# Building a minibinder around a tryptophan

A tryptophan sits on the first helix of our target, a DUF3791 domain-containing protein from the FCB group of bacteria, offering a broad aromatic ring and an NH that can donate a hydrogen bond. An 85-residue minibinder was modelled against this site and then mutated by a script. Every structure and binding verdict here came from computation rather than experiment.

Target: MRDQVLWRKTGRIVAMLADHLNIDVERALDILYNSHTYALLSNPDSGLQLQSDQYILADLLQELDV

Starting binder: MSEKEKLIKEVEKNSKELEKLVKEAKEKGLSEDELVKIATHGVSAAKSIVAEAKEDDDVDLLQLKLLAAATKYLIKKVEKIIKNN

Co-folded model of the target and the binder:
């Protein structure tokens, strides 16, 4: 996934996470960037970047056990 | 000034500041730090998205807001990484 595509997708996921957990964007960014889900999302070999925003959010929420 | 123009300017400002910090971090040998790598790609993404936003009237304001927030977040984190090393 190239930089702008990853960043647009990441941005949408941050917004969805912040809304789901009722937290601000800064906290959601901190959670996402330090997550294993993001490590996979940013790695083109994982294939996670090809999944829907909802799928990736679900994966992230499962990682956080929420 | 429109909200779009304000956000573009904020992203441009943040991108320039982040780029300086990334260069400084790399000069200190911190190029393999995961947040420095994220920030490096963030500068590239910010430049591309801003260029697209200036050419296209139908730009997603939410995307610009999130990009401004993400670049601001990374400025803080890279500054801390530099300071702690």
């Amino acid at each position: 996934m190239r930089d702008q595509v990853l960043w647009r997708k990441t941005g949408r996921i941050v917004a969805m996470l912040a809304d789901h957990l009722n937290i601000d964007v800064e906290r959601a960014l901190d959670i996402l960037y330090n997550s294993h889900t993001y490590a996979l999302l940013s790695n083109p070999d994982s294939g996670l970047q090809l999944q829907s925003d909802q799928y990736i959010l679900a994966d992230l929420l499962q990682e956080l056990d929420v | 000034m429109s909200e779009k123009e304000k956000l573009i300017k904020e992203v441009e400002k943040n991108s320039k500041e982040l780029e300086k910090l990334v260069k400084e971090a790399k000069e200190k040998g911190l190029s393999e730090d995961e947040l420095v790598k994220i920030a490096t790609h963030g500068v590239s993404a910010a430049k591309s998205i801003v260029a697209e936003a200036k050419e296209d009237d139908d730009v997603d304001l939410l995307q610009l807001k999130l990009l401004a927030a993400a670049t601001k977040y990374l400025i803080k984190k890279v500054e801390k990484i530099i300071k702690n090393n």

At the start, the binder's I38, A45, L67, A70 and L74 surrounded that tryptophan, W7. Binder helix 2 ran past the target's D3, Q4 and R8, while helix 3 reached V25, E26, L29, D30 and Y33. Each candidate was built on the best design so far, the incumbent, and compared with it.

## 1. Q63Y and A70L

Q63Y with A70L — predicted call: far worse. On binder helix 3, Y63 lay against the target's R8, as the glutamine had. L70 kept alanine's contacts with the target's W7 and L29 and reached Y33 too. However, binder I38 came away from target W7 and Y38, and binder S44 lost its hydrogen bond to D3. The added bulk may have displaced helix 2, though neither mutation was tested alone.

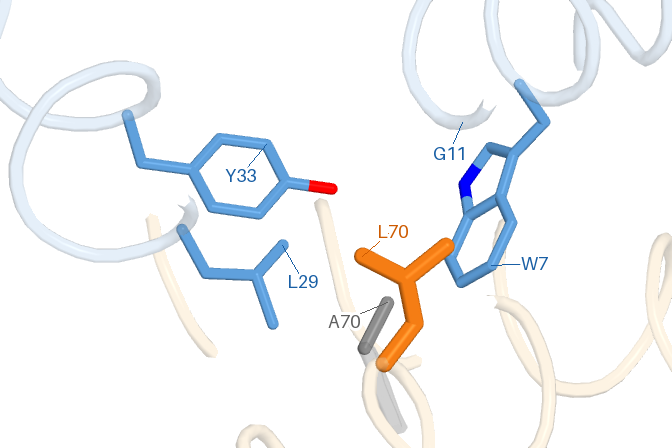
A70L beside the target's W7, G11, L29 and Y33, with the old side chain gray, the new one orange and target residues blue. Each close-up shows one of several predicted models, with close polar atoms joined by dashes; the discussion ignores those that don't recur across predictions.

## 2. H41T

The predicted binding call for H41T was a gain. On binder helix 2, histidine had touched and hydrogen-bonded to the target's D3. Threonine kept the touch but made its hydrogen bond with W7 instead. Its short side chain and hydroxyl plausibly suited the space beside the ring better. H41T joined the incumbent.

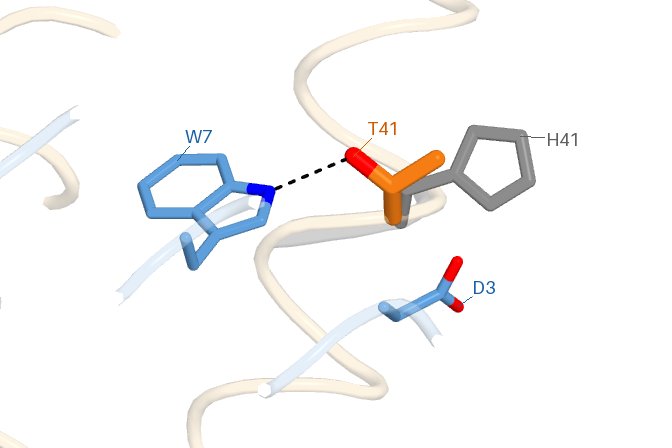
H41T with the target's D3 and W7.

## 3. A70Y

A70Y came out as likely to bind far more loosely than the incumbent. Tyrosine extended this helix 3 position's reach from the target's W7 and L29 to G11 and Y33, hydrogen-bonding to the latter. Helix 2 rearranged: binder I38 gained a backbone hydrogen bond to W7 but left Y38, while binder T41 and S44 lost their hydrogen bonds to W7 and D3. The large ring apparently fitted only at its neighbours' expense.

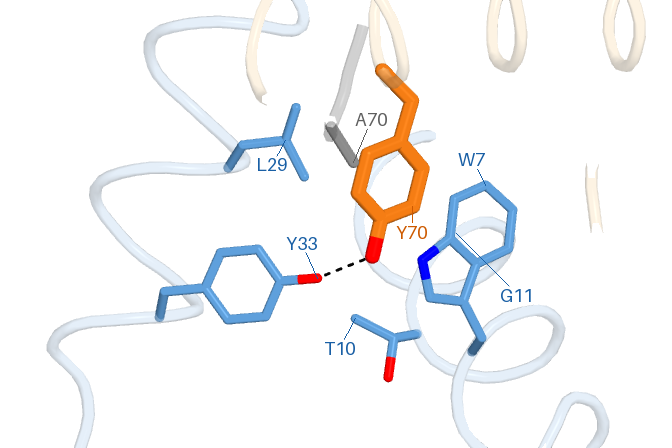
A70Y among the target's W7, T10, G11, L29 and Y33.

## 4. L35M and D56E

L35M with D56E — predicted call: better. Leucine on binder helix 2 had only grazed the target's Y33, whereas the longer, flexible methionine settled against it. Binder position 56, in a loop, had no lasting target contact as either acid. The methionine offers the more obvious explanation, but the pair was never separated. Both were carried forward.

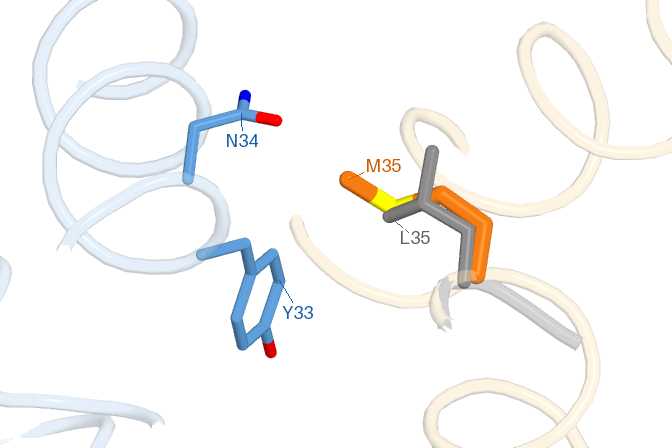
L35M near the target's Y33 and N34.

## 5. A45R and I49D

For A45R with I49D, the computed binding call was a loss. On binder helix 2, R45 kept alanine's contacts with the target's Q4 and W7 but not D3. D49 traded isoleucine's packing against Q4 and R8 for a hydrogen bond to W7 and a salt bridge with R8. Meanwhile, binder T41 and S44 lost their hydrogen bonds. Charged groups are costly to strip of water, and the new pairings may not have repaid that cost.

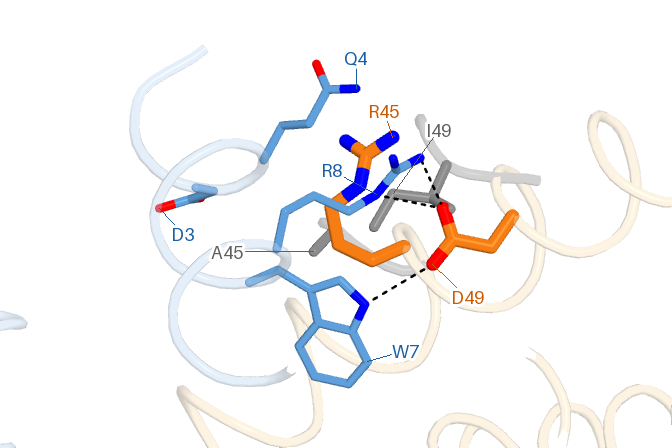
A45R and I49D facing the target's D3, Q4, W7 and R8.

## 6. S44G and A45L

S44G with A45L was predicted to bind far more weakly than the incumbent. Glycine removed the hydroxyl that had bonded to the target's D3 and merely brushed Q4. L45 touched Q4 and W7 but also let go of D3. Binder S48 and I49 slipped off Q4, and T41 lost its bond to W7. Glycine's tendency to destabilize helices and leucine's bulk could each have unseated helix 2.

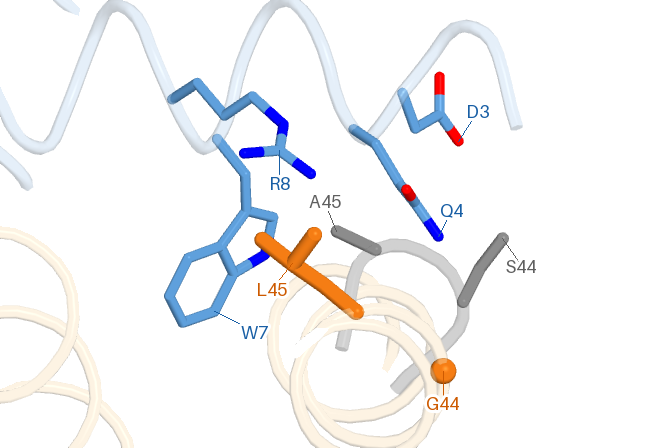
S44G and A45L alongside the target's D3, Q4, W7 and R8.

## 7. T41E and L67F

T41E with L67F — predicted call: worse. Glutamate gave up threonine's hydrogen bond to the target's W7 and put a negative charge near the acidic D3. On helix 3, F67 kept leucine's contact with W7 and added R8, while binder I49 lost both Q4 and R8. Charge repulsion is a reasonable suspect, although the phenylalanine may have contributed.

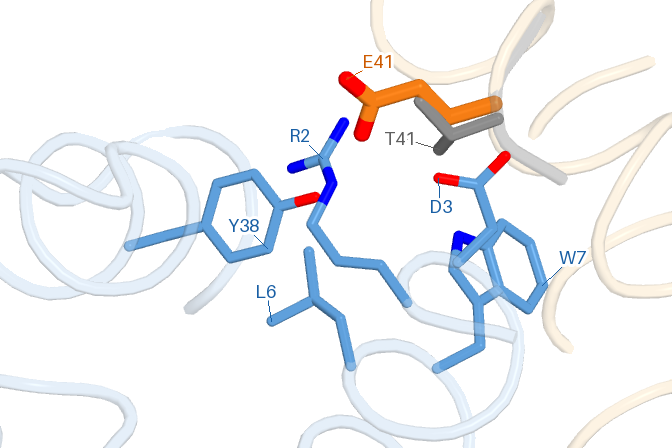
T41E near the target's R2, D3, L6, W7 and Y38.

## 8. A70M and L74K

The modelled binding call for A70M with L74K was a large loss. On binder helix 3, M70 reached beyond the target's W7 and L29 to T10 and G11. K74 stayed against W7, as leucine had, and hydrogen-bonded to Y33, but binder T41 lost its bond to W7. A charge among aromatic rings may have been costly. Still, leucine, tyrosine and methionine at 70 had now all accompanied steep predicted declines, suggesting little spare room there.

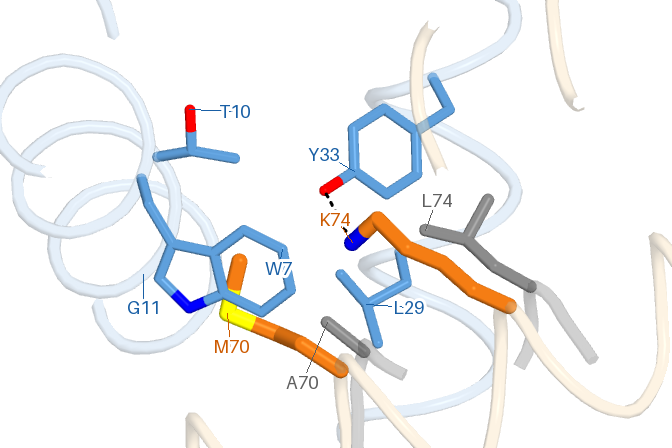
A70M and L74K with the target's W7, T10, G11, L29 and Y33.

## 9. K13E

K13E looked likely to bind on a par with the incumbent. Neither lysine nor glutamate at this spot on binder helix 1 made sustained contact with the target, which probably explains why reversing the charge mattered so little. The incumbent kept its lysine.

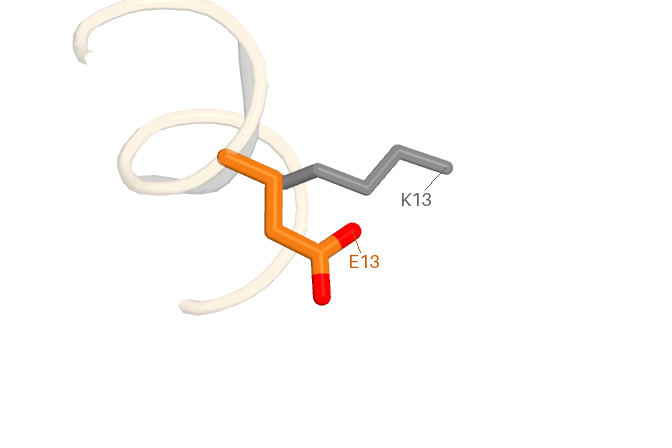
K13E, with no target residue close enough to draw.

## 10. S48R and L66F

S48R with L66F — predicted call: no real difference. On helix 2, R48 touched the target's Q4 as serine had, but brought its positive charge near the target's R2. On helix 3, F66 kept G11 and exchanged leucine's A15 and V25 contacts for W7, T10, V14 and L29. Broader packing and repulsion may have cancelled, or both may have been minor. Neither mutation was kept.

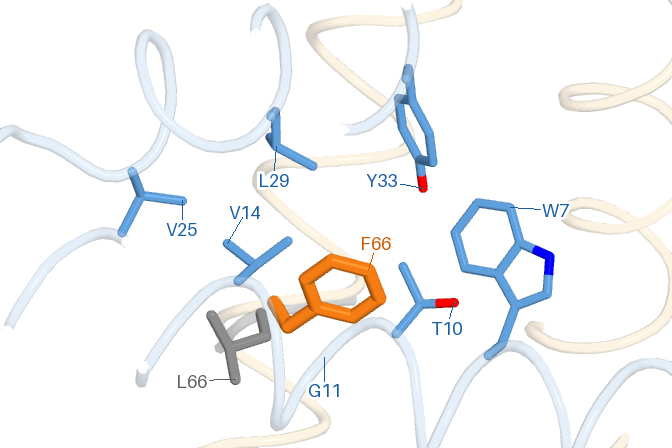
L66F among the target's W7, T10, G11, V14, V25, L29 and Y33.

## 11. Q63W

The predicted binding call for Q63W was a heavy loss. Glutamine on binder helix 3 had rested against the target's R8, and tryptophan spread across W7, R8 and G11. Binder I49 then lost R8, and S48 lost Q4. Together with Q63Y in candidate 1, this suggested that a bulky ring here disturbs the way helix 2 sits.

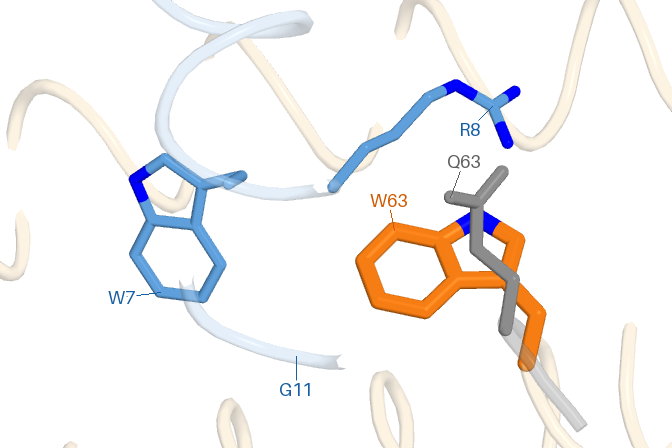
Q63W against the target's W7, R8 and G11.

## 12. I49V and K77E

I49V with K77E was modelled as a far looser binder than the incumbent. On helix 2, isoleucine had packed against the target's Q4 and R8, but the shorter valine only skimmed Q4. On helix 3, glutamate replaced lysine's salt bridge to the target's D30 with a repulsive pairing. Binder S44 and A45 also lost D3. The charge reversal looked the harsher change, though this candidate could not apportion the damage.

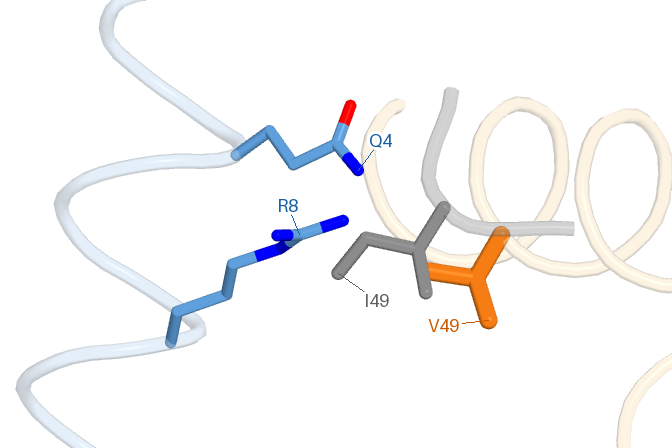
I49V beside the target's Q4 and R8.

## 13. I38W and G42Y

I38W with G42Y — predicted call: far worse. On binder helix 2, W38 kept isoleucine's contact with the target's Y38 but swapped Y33 for S42. Where glycine had scarcely met the target's W7, Y42 packed against it and hydrogen-bonded to Y33. Yet binder T41 lost its bond to W7, and S44 and A45 no longer packed against D3. The large rings, a helical turn apart, may have levered the helix out of place.

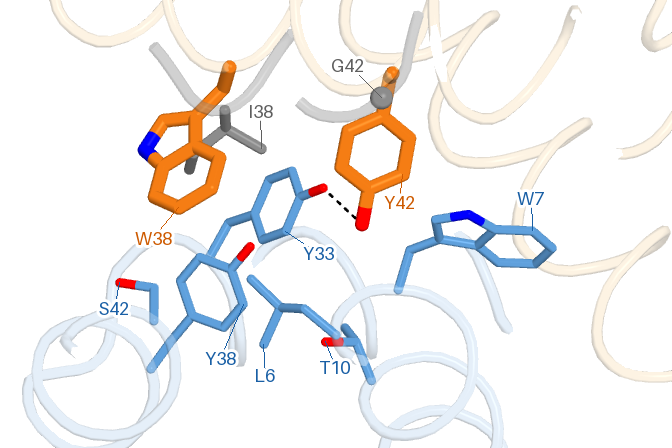
I38W and G42Y with the target's L6, W7, T10, Y33, Y38 and S42.

## 14. G42V and K65Y

For G42V with K65Y, the computed binding call was a gain. On helix 2, valine traded glycine's glancing contact with the target's W7 for one with Y33. On helix 3, Y65 brushed the target's V25, where lysine had made no steady contact.

The larger changes were indirect. Binder I49 and L66 moved onto W7 and Q63 hydrogen-bonded to it, while T41 lost its bond and L74 left the ring. This repacking may explain the gain, though neither mutation can be credited alone. Both entered the incumbent.

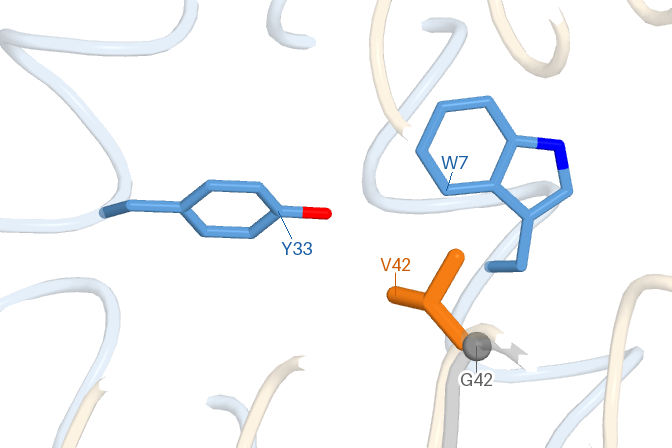
G42V near the target's W7 and Y33.

## 15. I49V

I49V alone was predicted to bind about as well as the incumbent. Isoleucine's packing against the target's Q4, W7 and R8 faded to light touches, and binder A45 lost Q4, so the contacts do not explain the tie. The result pointed toward K77E as the main problem in candidate 12, although the incumbent had since changed. Isoleucine stayed.

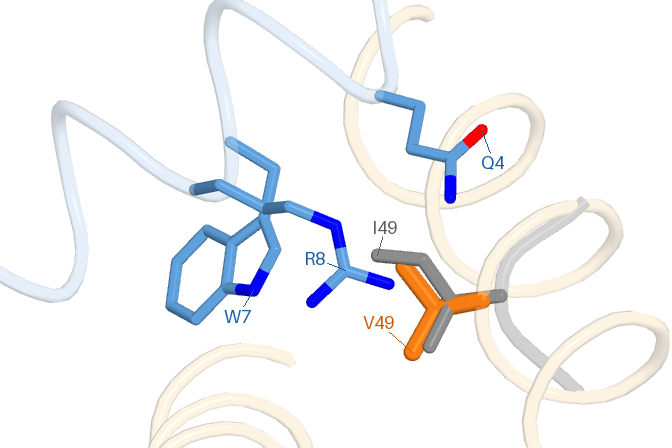
I49V with the target's Q4, W7 and R8.

## 16. S48H and Y73K

S48H with Y73K — predicted call: worse. On helix 2, H48 preserved serine's contact with the target's Q4. On helix 3, tyrosine had covered the target's L29, D30 and Y33 and hydrogen-bonded to D30, whereas lysine only lay against E26 and D30. Binder K76 lost its salt bridge to E26, and I49 lost R8. Removing the ring probably cost more than a positive charge near those acids could return, though histidine's share is unknown.

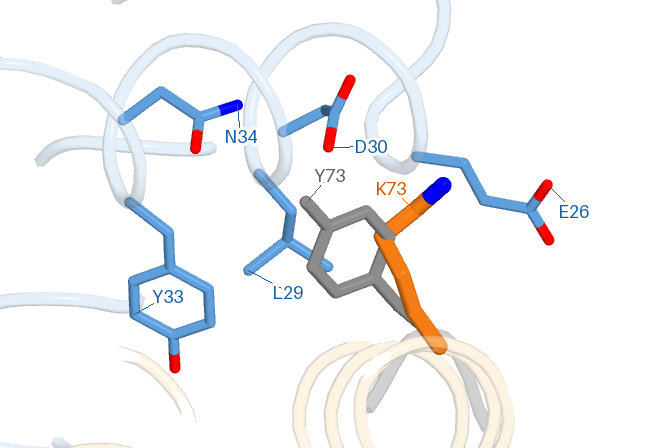
Y73K among the target's E26, L29, D30, Y33 and N34.

## What this target wants

The best design was candidate 14, carrying L35M, H41T, G42V, D56E and K65Y. It was predicted to bind far better than the starting design, with a confidently modelled interface.

Final binder: MSEKEKLIKEVEKNSKELEKLVKEAKEKGLSEDEMVKIATTVVSAAKSIVAEAKEEDDVDLLQLYLLAAATKYLIKKVEKIIKNN

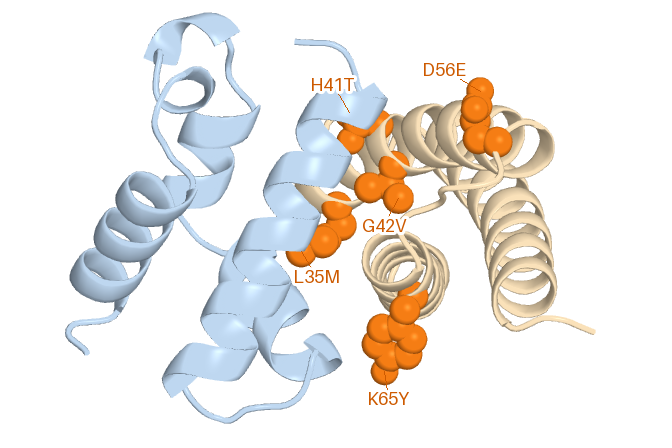
The final complex, with the target pale blue, the binder pale orange and side chains that differ from the start as orange spheres.

The predictions favor surrounding the target's W7 with small or aliphatic side chains: alanine at binder positions 45 and 70, isoleucine or valine at 49, and leucine at 66 and 67. Slim, polar Q63 added hydrogen bonds to W7 and the backbone of R8. Nearby, the hydrophobic M35, I38 and L74 covered the target's Y33, while binder Y73 supplied both a ring for packing and a hydrogen bond to D30.

Around that core, the models favor complementary polar groups: binder S44 for the target's D3, E52 for R8, K76 for E26 and K77 for D30. Threonine was preferred to histidine at binder position 41, even though its hydrogen bond did not survive into the final design.

The predictions argue most clearly against large rings at binder positions 63 and 70. Paired mutations also cautioned against bulk at 45, rings at both 38 and 42, and acids facing the target's D3 or D30. Larger side chains often made new contacts while breaking their neighbours', and the favored designs came from modest changes that kept helix 2 seated against D3 and Q4.